# Substitutions in a minibinder against a Bacteroidota peptidase

The starting design is an 88-residue minibinder with no reliably predicted position on its target, a peptidase from Bacteroidota. Every structure and outcome here is computed, not measured.

Target sequence: MIDMSIHSGKKRFMVWSFNENKISQQGLVTHGCGNNGWSGDNTRTSPEFSNTCDSHCSSLGKYKVAERGYSQWGINIKYLLYGLDSSNSNALKRTIVLHSWEAVTDEEIFPNGSAESWGCPAVSNNYMLKLDELLKASDKPLLLWIIN

Starting design: GRYLGIEANMEVFPVKQNGKPYSTIAFYLKSKDDLLKLVKKFKKEVSKSSLPKFKLNYYWDEGPPVMELTIKRENGEELKKYVESLQN

Backbone model:
């Protein structure tokens, strides 16, 4: 679960373990920059959300975490994301993927904000290694839920 | 700012990866073409320098065009001063 109502400098990407009934992992994650142009505006505490192609916004809703692939970014791992709601139905054609990025750190940086993406949820290299172990070990697709 | 004649926005991120502290200096560019020009010019300039070891990555797919320089945090200020000297 990614809770976009939480400041981007805080750990807002949580993994829930149903077997342990608790958060088993958490980390920082980017949101889309929208119309802000280039990343780096540390005043972006209220991101915009959109399903529109080329909006550079994140889209709220449920996603199926699907095929593992190669990304140019970070540790070169991505997972395709299929939108399961009307609010995120364009995710695949918008090339919205889960991946890592060198600019995303393991530690909370609040009150500083995280780097912004063009809509992809990007995480730290170390957090992506942990997510990859979980995702590739699973016999079933996992749910990614982006809320605000 | 303008670096080696190319317009870019620069940010510095303190990053910890695999338990080790780094500084990442990111340059955001308007286009892939500007990115590739900056990468080429920067590699040429850096070959004349005696900087501590750093890693250069660049990307343009699934996000903004970015050139990134990653260095041990203890050397981050030296690298930052170097790239600032390339402003014009």
């Amino acid at each position: 679960m990614i809770d976009m109502s939480i400041h981007s400098g805080k750990k807002r990407f949580m993994v829930w373990s149903f077997n342990e009934n608790k958060i088993s992992q958490q980390g920082l994650v980017t949101h889309g920059c929208g119309n802000n142009g280039w990343s780096g505006d540390n005043t972006r505490t209220s991101p915009e959300f959109s399903n529109t192609c080329d909006s550079h916004c994140s889209s709220l809703g449920k996603y199926k975490v699907a095929e593992r692939g190669y990304s140019q970014w970070g540790i070169n791992i991505k997972y395709l994301l299929y939108g399961l709601d009307s609010s995120n139905s364009n995710a695949l054609k918008r090339t919205i993927v889960l991946h890592s990025w060198e600019a995303v750190t393991d530690e909370e940086i609040f009150p500083n904000g995280s780097a912004e993406s063009w809509g992809c949820p990007a995480v730290s290299n170390n957090y992506m290694l942990k997510l990859d172990e979980l995702l590739k070990a699973s016999d079933k697709p996992l749910l990614l839920w982006i809320i605000n | 700012g303008r670096y080696l004649g190319i317009e870019a926005n620069m940010e510095v991120f303190p990053v910890k990866q695999n338990g080790k502290p780094y500084s990442t200096i990111a340059f955001y560019l308007k286009s892939k073409d500007d990115l590739l020009k900056l990468v080429k010019k920067f590699k040429k300039e850096v070959s004349k320098s005696s900087l501590p070891k750093f890693k250069l990555n660049y990307y343009w797919d699934e996000g903004p065009p970015v050139m990134e320089l990653t260095i041990k945090r203890e050397n981050g200020e030296e690298l930052k001063k170097y790239v600032e000297s390339l402003q014009n």

Each mutant is made from, and compared with, the baseline: the best design so far. Substitutions are always in the binder, and target residues are marked as such.

## Mutant 1

Q: What does the loop substitution E62->Y do?

A: It ranks worse. An aromatic ring replaces a negative charge, but neither design docks convincingly, so contacts cannot say why.

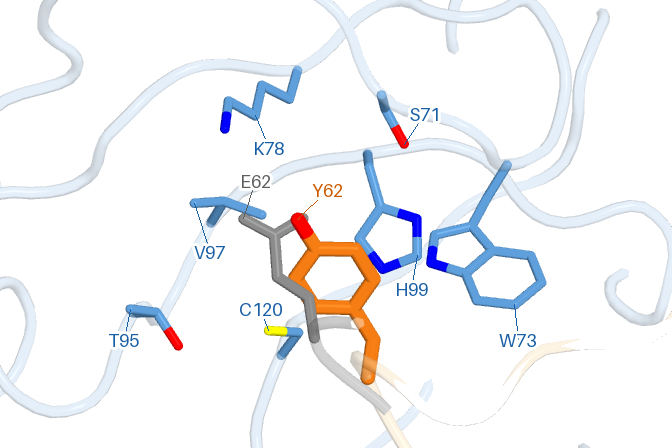
E62->Y, with the old side chain in gray, the new one in orange, and target residues including W73, K78 and V97 in blue. In every panel, a dashed line is a polar contact in that particular model; the text follows the consensus of the predictions, so the two can differ.

## Mutant 2

Q: How does E11->H/G63->I/E68->Y fare?

A: It comes out behind in the prediction. Strands 2 and 5 lose acidic side chains and a loop gains bulk, but there is still no dependable interface to interpret.

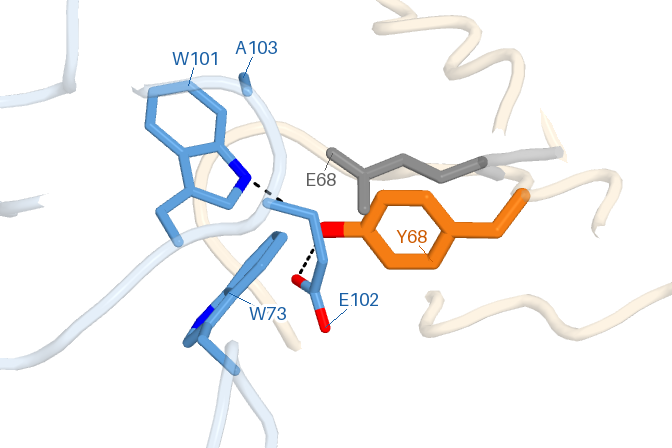
E68->Y with target W73, W101, E102 and A103.

## Mutant 3

Q: What about N9->R/F13->Y, both in strand 2?

A: The pair is expected to hurt. An added positive charge and ring hydroxyl leave the placement uncertain, and the starting design remains the baseline.

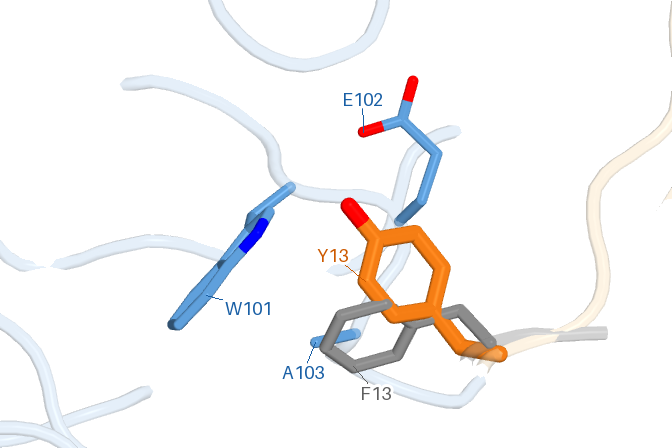
F13->Y with target W101, E102 and A103, the old binder laid onto the new pose.

## Mutant 4

Q: What follows from T24->V in strand 3?

A: The modelled interaction gets far stronger, and this mutant becomes the baseline. The binder now takes a definite position, with V24 against target E102 and A103. Valine keeps threonine's branched shape but has a methyl in place of the hydroxyl. That probably suits the target's alanine and the carbon stem of its glutamate, and avoids the cost of burying a polar group.

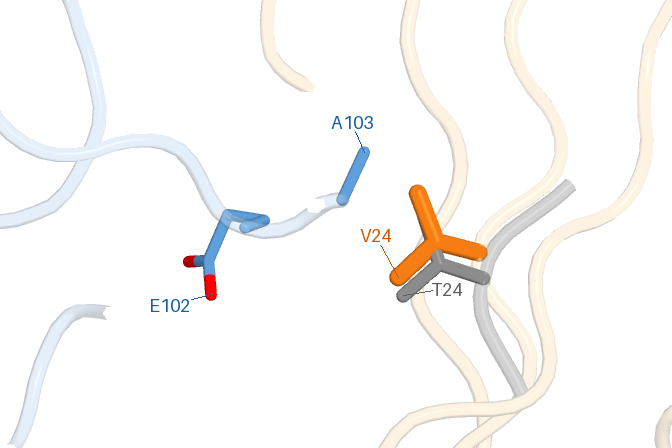
T24->V with target E102 and A103.

## Mutant 5

Q: How does the loop substitution G63->L compare?

A: It ranks far worse. G63 grazes target W73 and W118, whereas the mutant has no settled placement. Leucine may crowd these rings, or the loop may need a backbone shape that glycine adopts most easily.

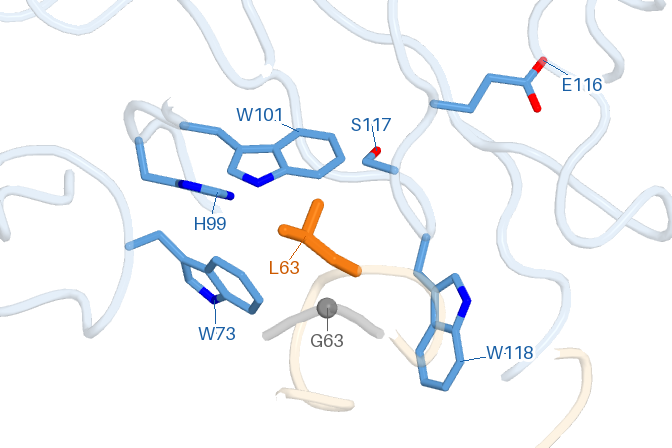
G63->L with target W73, H99, W101 and W118.

## Mutant 6

Q: What is the effect of Q17->L in strand 2?

A: The modelled interaction gets much weaker, and the docking becomes uncertain. Q17 brushes a mostly polar target patch that includes E102, D106, N125 and N126. Leucine's side chain cannot hydrogen-bond and plausibly suits these surroundings poorly.

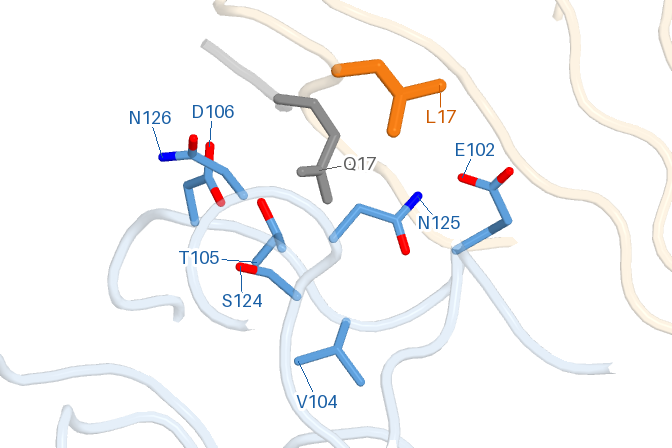
Q17->L with target E102, D106, N125 and N126, the mutant laid onto the baseline's pose.

## Mutant 7

Q: Where does V15->S/Y59->N/P65->E land?

A: Far behind in the prediction. In strand 2, S15 trades valine's packing against target A103 and T105 for a hydrogen bond to the backbone of target E102. N59 in strand 4 still meets target Q72 and W73, and E65 in the loop still meets target W118. Polar replacements probably cover these surfaces less well, though no single substitution can be blamed.

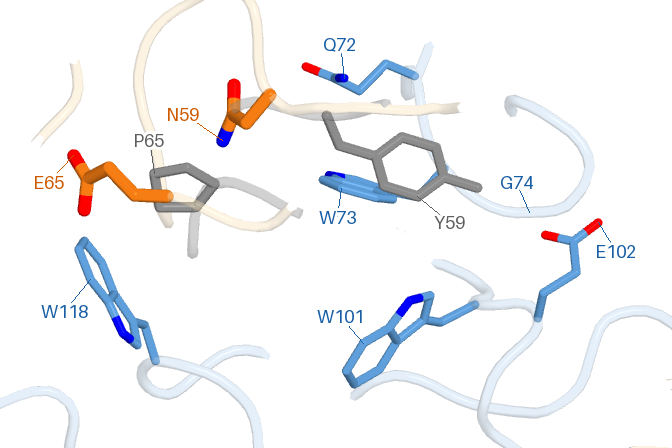
Y59->N/P65->E with target Q72, W73 and W118.

## Mutant 8

Q: What does M10->I/D61->E/T70->V do?

A: It ranks better, and all three substitutions enter the baseline. Loop residue 61 keeps its backbone hydrogen bonds to target Q72 and W73, and the longer glutamate also rests against that glutamine. In strand 5, V70 sits against target E102, which threonine only skims. Position 10 in strand 2 makes no lasting target contact either way. The added packing may explain the gain, but the credit cannot be divided.

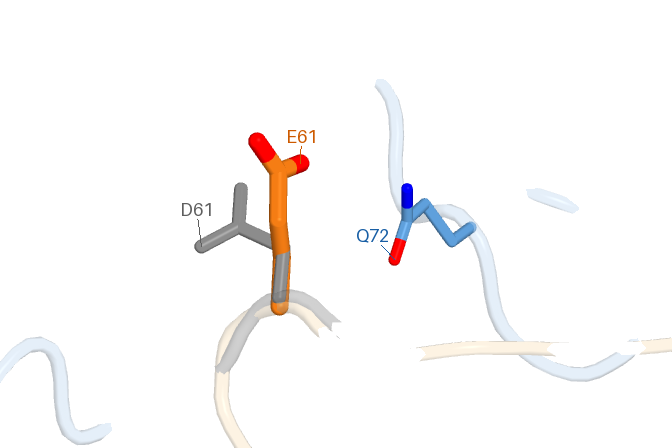
D61->E with target Q72.

## Mutant 9

Q: How does E11->D/N57->S/V70->P fare?

A: It is expected to hurt greatly, and no reliable pose remains. In the baseline, E11 forms a salt bridge with target R44, while N57 lightly touches target E102 and V70 lies against it. Proline lacks a backbone NH and may disrupt strand 5, though the shorter side chains at 11 and 57 could contribute.

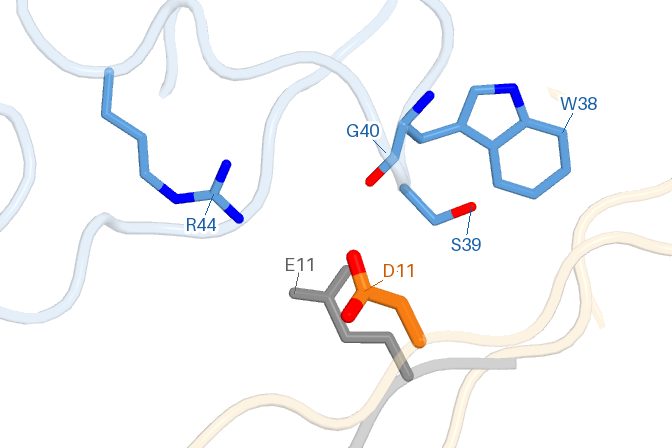
E11->D with target W38 and R44.

## Mutant 10

Q: What happens with N9->A/E61->P?

A: The mutant ranks far worse and cannot be placed with confidence. Alanine trims a side chain that leans on target W38. Proline constrains the loop backbone just where it hydrogen-bonds to target Q72 and W73. Either could account for the drop.

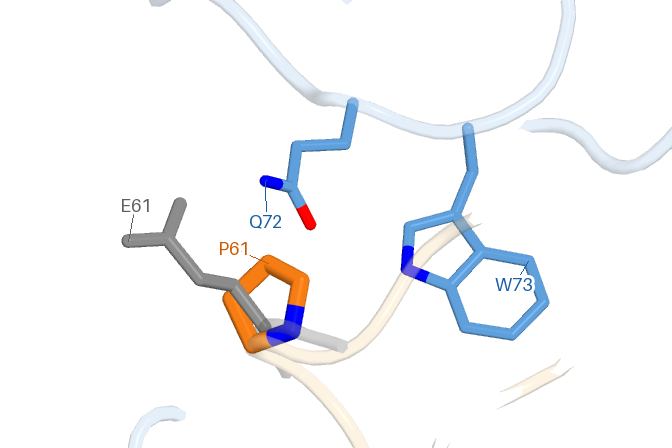
E61->P with target Q72 and W73, the mutant laid onto the baseline's pose.

## Mutant 11

Q: How does E11->Q/E68->Q/Q87->K compare?

A: It ranks about level, so the baseline stays. Q11 gives up the salt bridge to target R44 and only grazes target D41. Q68 keeps the hydrogen bond to target W101 and adds one to target E102, while loop position 87 still has no steady contact.

Elsewhere, binder Y28 gains packing against target W101 and binder Y59 hydrogen-bonds to target E102, but binder V24 and V70 lose their packing on that glutamate. Gains and losses may cancel, and the salt bridge appears dispensable in this setting.

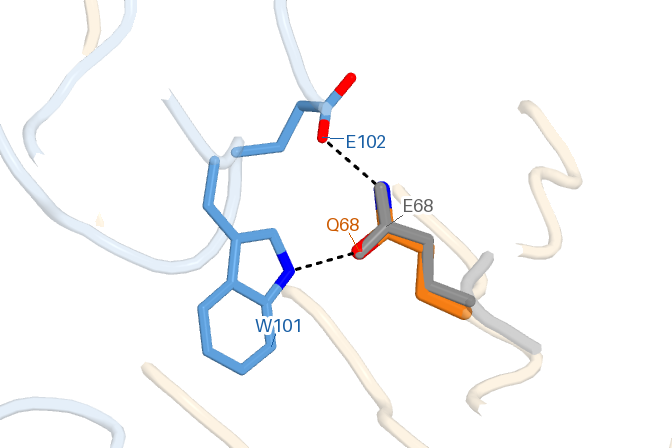
E68->Q with target W101 and E102.

## Mutant 12

Q: What comes of P14->N/Q17->Y/P64->L?

A: The modelled interaction gets far weaker, with no clear docking. Baseline P14 and Q17 touch the target only lightly, but P64 nestles against target W73 and W118. Removing the prolines may loosen the backbone, and tyrosine may be too bulky at 17.

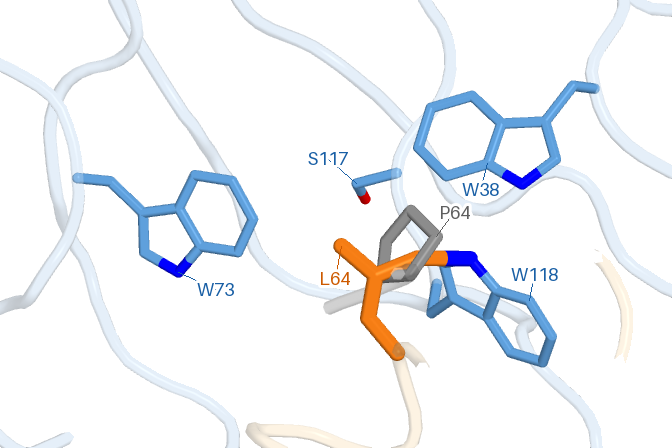
P64->L with target W38, W73 and W118.

## Mutant 13

Q: What about V15->Y/Q17->T/V70->K?

A: It falls far behind in the prediction and loses its defined position. A large ring replaces the valine against target A103 and T105, and may not fit. Lysine at 70 could in principle pair with target E102, but no benefit shows in this combination, which also shortens residue 17.

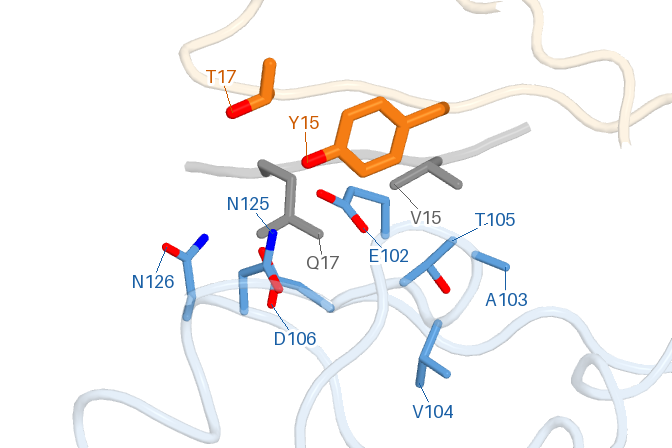
V15->Y/Q17->T with target A103, T105, D106 and N126.

## Mutant 14

Q: Where does E11->K/Y59->W/E62->Q rank?

A: Far worse, with no trustworthy pose. K11 brings a like charge toward target R44, Q62 cannot keep glutamate's salt bridge to target K78, and W59 enlarges a ring lying against target Q72 and W73. Charge mismatch and crowding are both plausible causes.

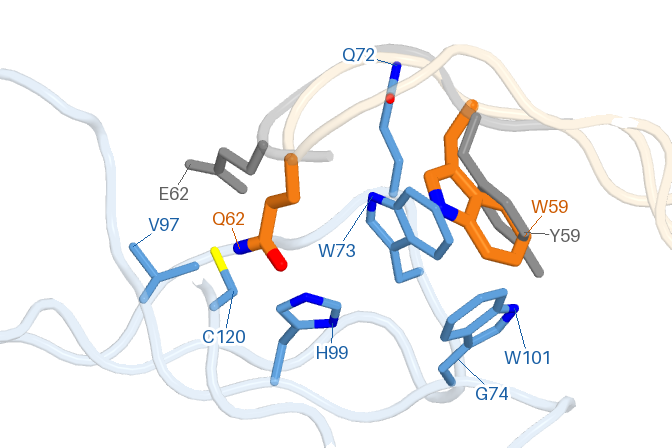
Y59->W/E62->Q with target Q72, W73 and V97, the mutant laid onto the baseline's pose.

## Mutant 15

Q: What does N9->K/E62->Y do?

A: It is expected to hurt badly, and the placement becomes unreliable. Baseline E62 lies against target K78 and V97 and pairs with the lysine's charge, which tyrosine cannot do. Position 62 is a reasonable suspect, since E62->Y alone ranks worse in mutant 1, but K9 may also disturb the contact with target W38.

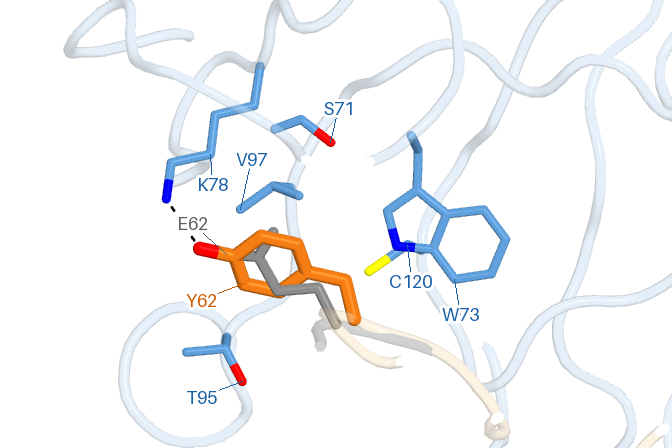
E62->Y with target W73, K78 and V97.

## Mutant 16

Q: How does E68->N/V70->T, both in strand 5, fare?

A: It comes out ahead in the prediction and becomes the baseline. N68 keeps the hydrogen bond to target W101 but no longer packs against target E102, which the restored T70 only brushes. Binder Y28 now meets target W101, and binder Y59 hydrogen-bonds to target E102.

Removing a negative charge beside the target's glutamate may help. Yet mutant 11 also does so, and gains the same tyrosine contacts without moving ahead, so these features alone do not guarantee improvement.

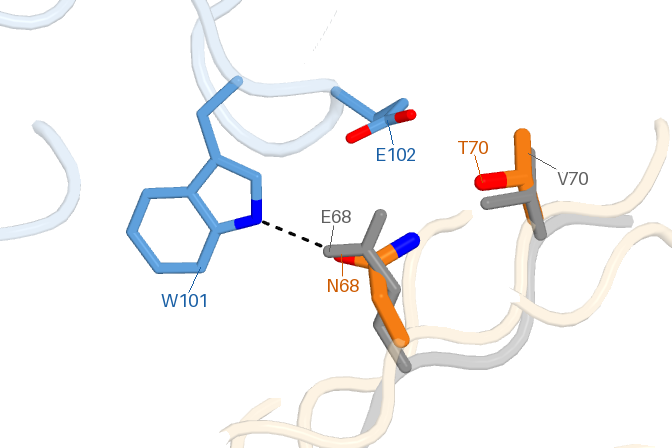
E68->N/V70->T with target W101 and E102.

## Mutant 17

Q: What is the effect of Y59->F/E62->K/G63->A?

A: The modelled interaction weakens sharply, leaving no convincing pose. F59 lacks the hydroxyl for bonding to target E102, K62 reverses the charge facing target K78, and A63 adds a methyl near target W73 and W118. Each could be costly, but their effects are not separated.

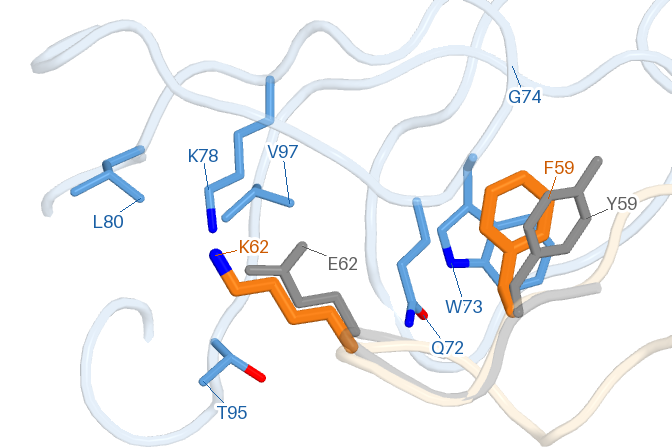
Y59->F/E62->K with target Q72, W73, K78 and V97, the mutant laid onto the baseline's pose.

## Mutant 18

Q: What happens with the loop substitution P64->Y?

A: It ranks far worse, and the binder no longer docks reliably. Proline's compact, rigid ring probably shapes the loop while fitting against target W73 and W118. A larger side chain seems unable to stand in, consistent with leucine in mutant 12.

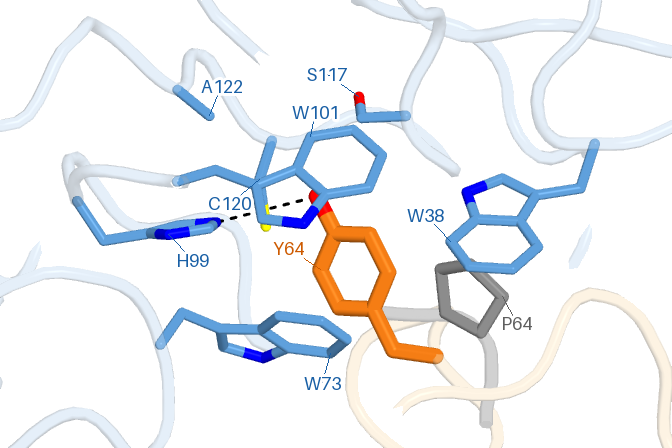
P64->Y with target W38, W73, H99 and W101.

## What this target wants

The best design is mutant 16, which ranks far better than the start and has a confidently predicted interface. It carries M10->I/T24->V/D61->E/E68->N.

Final design: GRYLGIEANIEVFPVKQNGKPYSVIAFYLKSKDDLLKLVKKFKKEVSKSSLPKFKLNYYWEEGPPVMNLTIKRENGEELKKYVESLQN

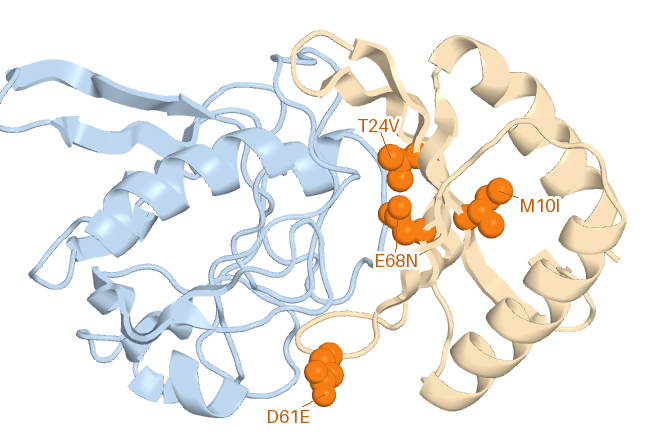
The final complex, with the target in pale blue, the binder in pale orange and side chains that differ from the start as orange spheres.

The predictions favor compact nonpolar side chains around target A103. Binder V24 is the clearest case, as the only gain traced to a single substitution, and binder F13 and V15 cover the same patch. Nearby, binder K16 and N18, never varied, make polar contacts along target T105, D106, E107 and N126.

Binder residues 59 to 66 carry another major part of the modelled interface. Y59 and the backbone of W60 and E61 engage the target's Q72 and W73 region, while P64, P65 and V66 cover the surface formed by target W73 and W118. The favored loop keeps glycine at 63, proline at 64 and an acid at 62 facing target K78. Binder Y28 and a neutral amide at 68 suit target W101, and binder E11 pairs with target R44, though that bridge appears less essential.

The predictions argue against bulk at binder positions 63 and 64, leucine at 17 and threonine at 24. More tentatively, because these come only in combinations, they disfavor positive charge at 11 or 62, proline at 61 or 70, and replacing V15 or Y59.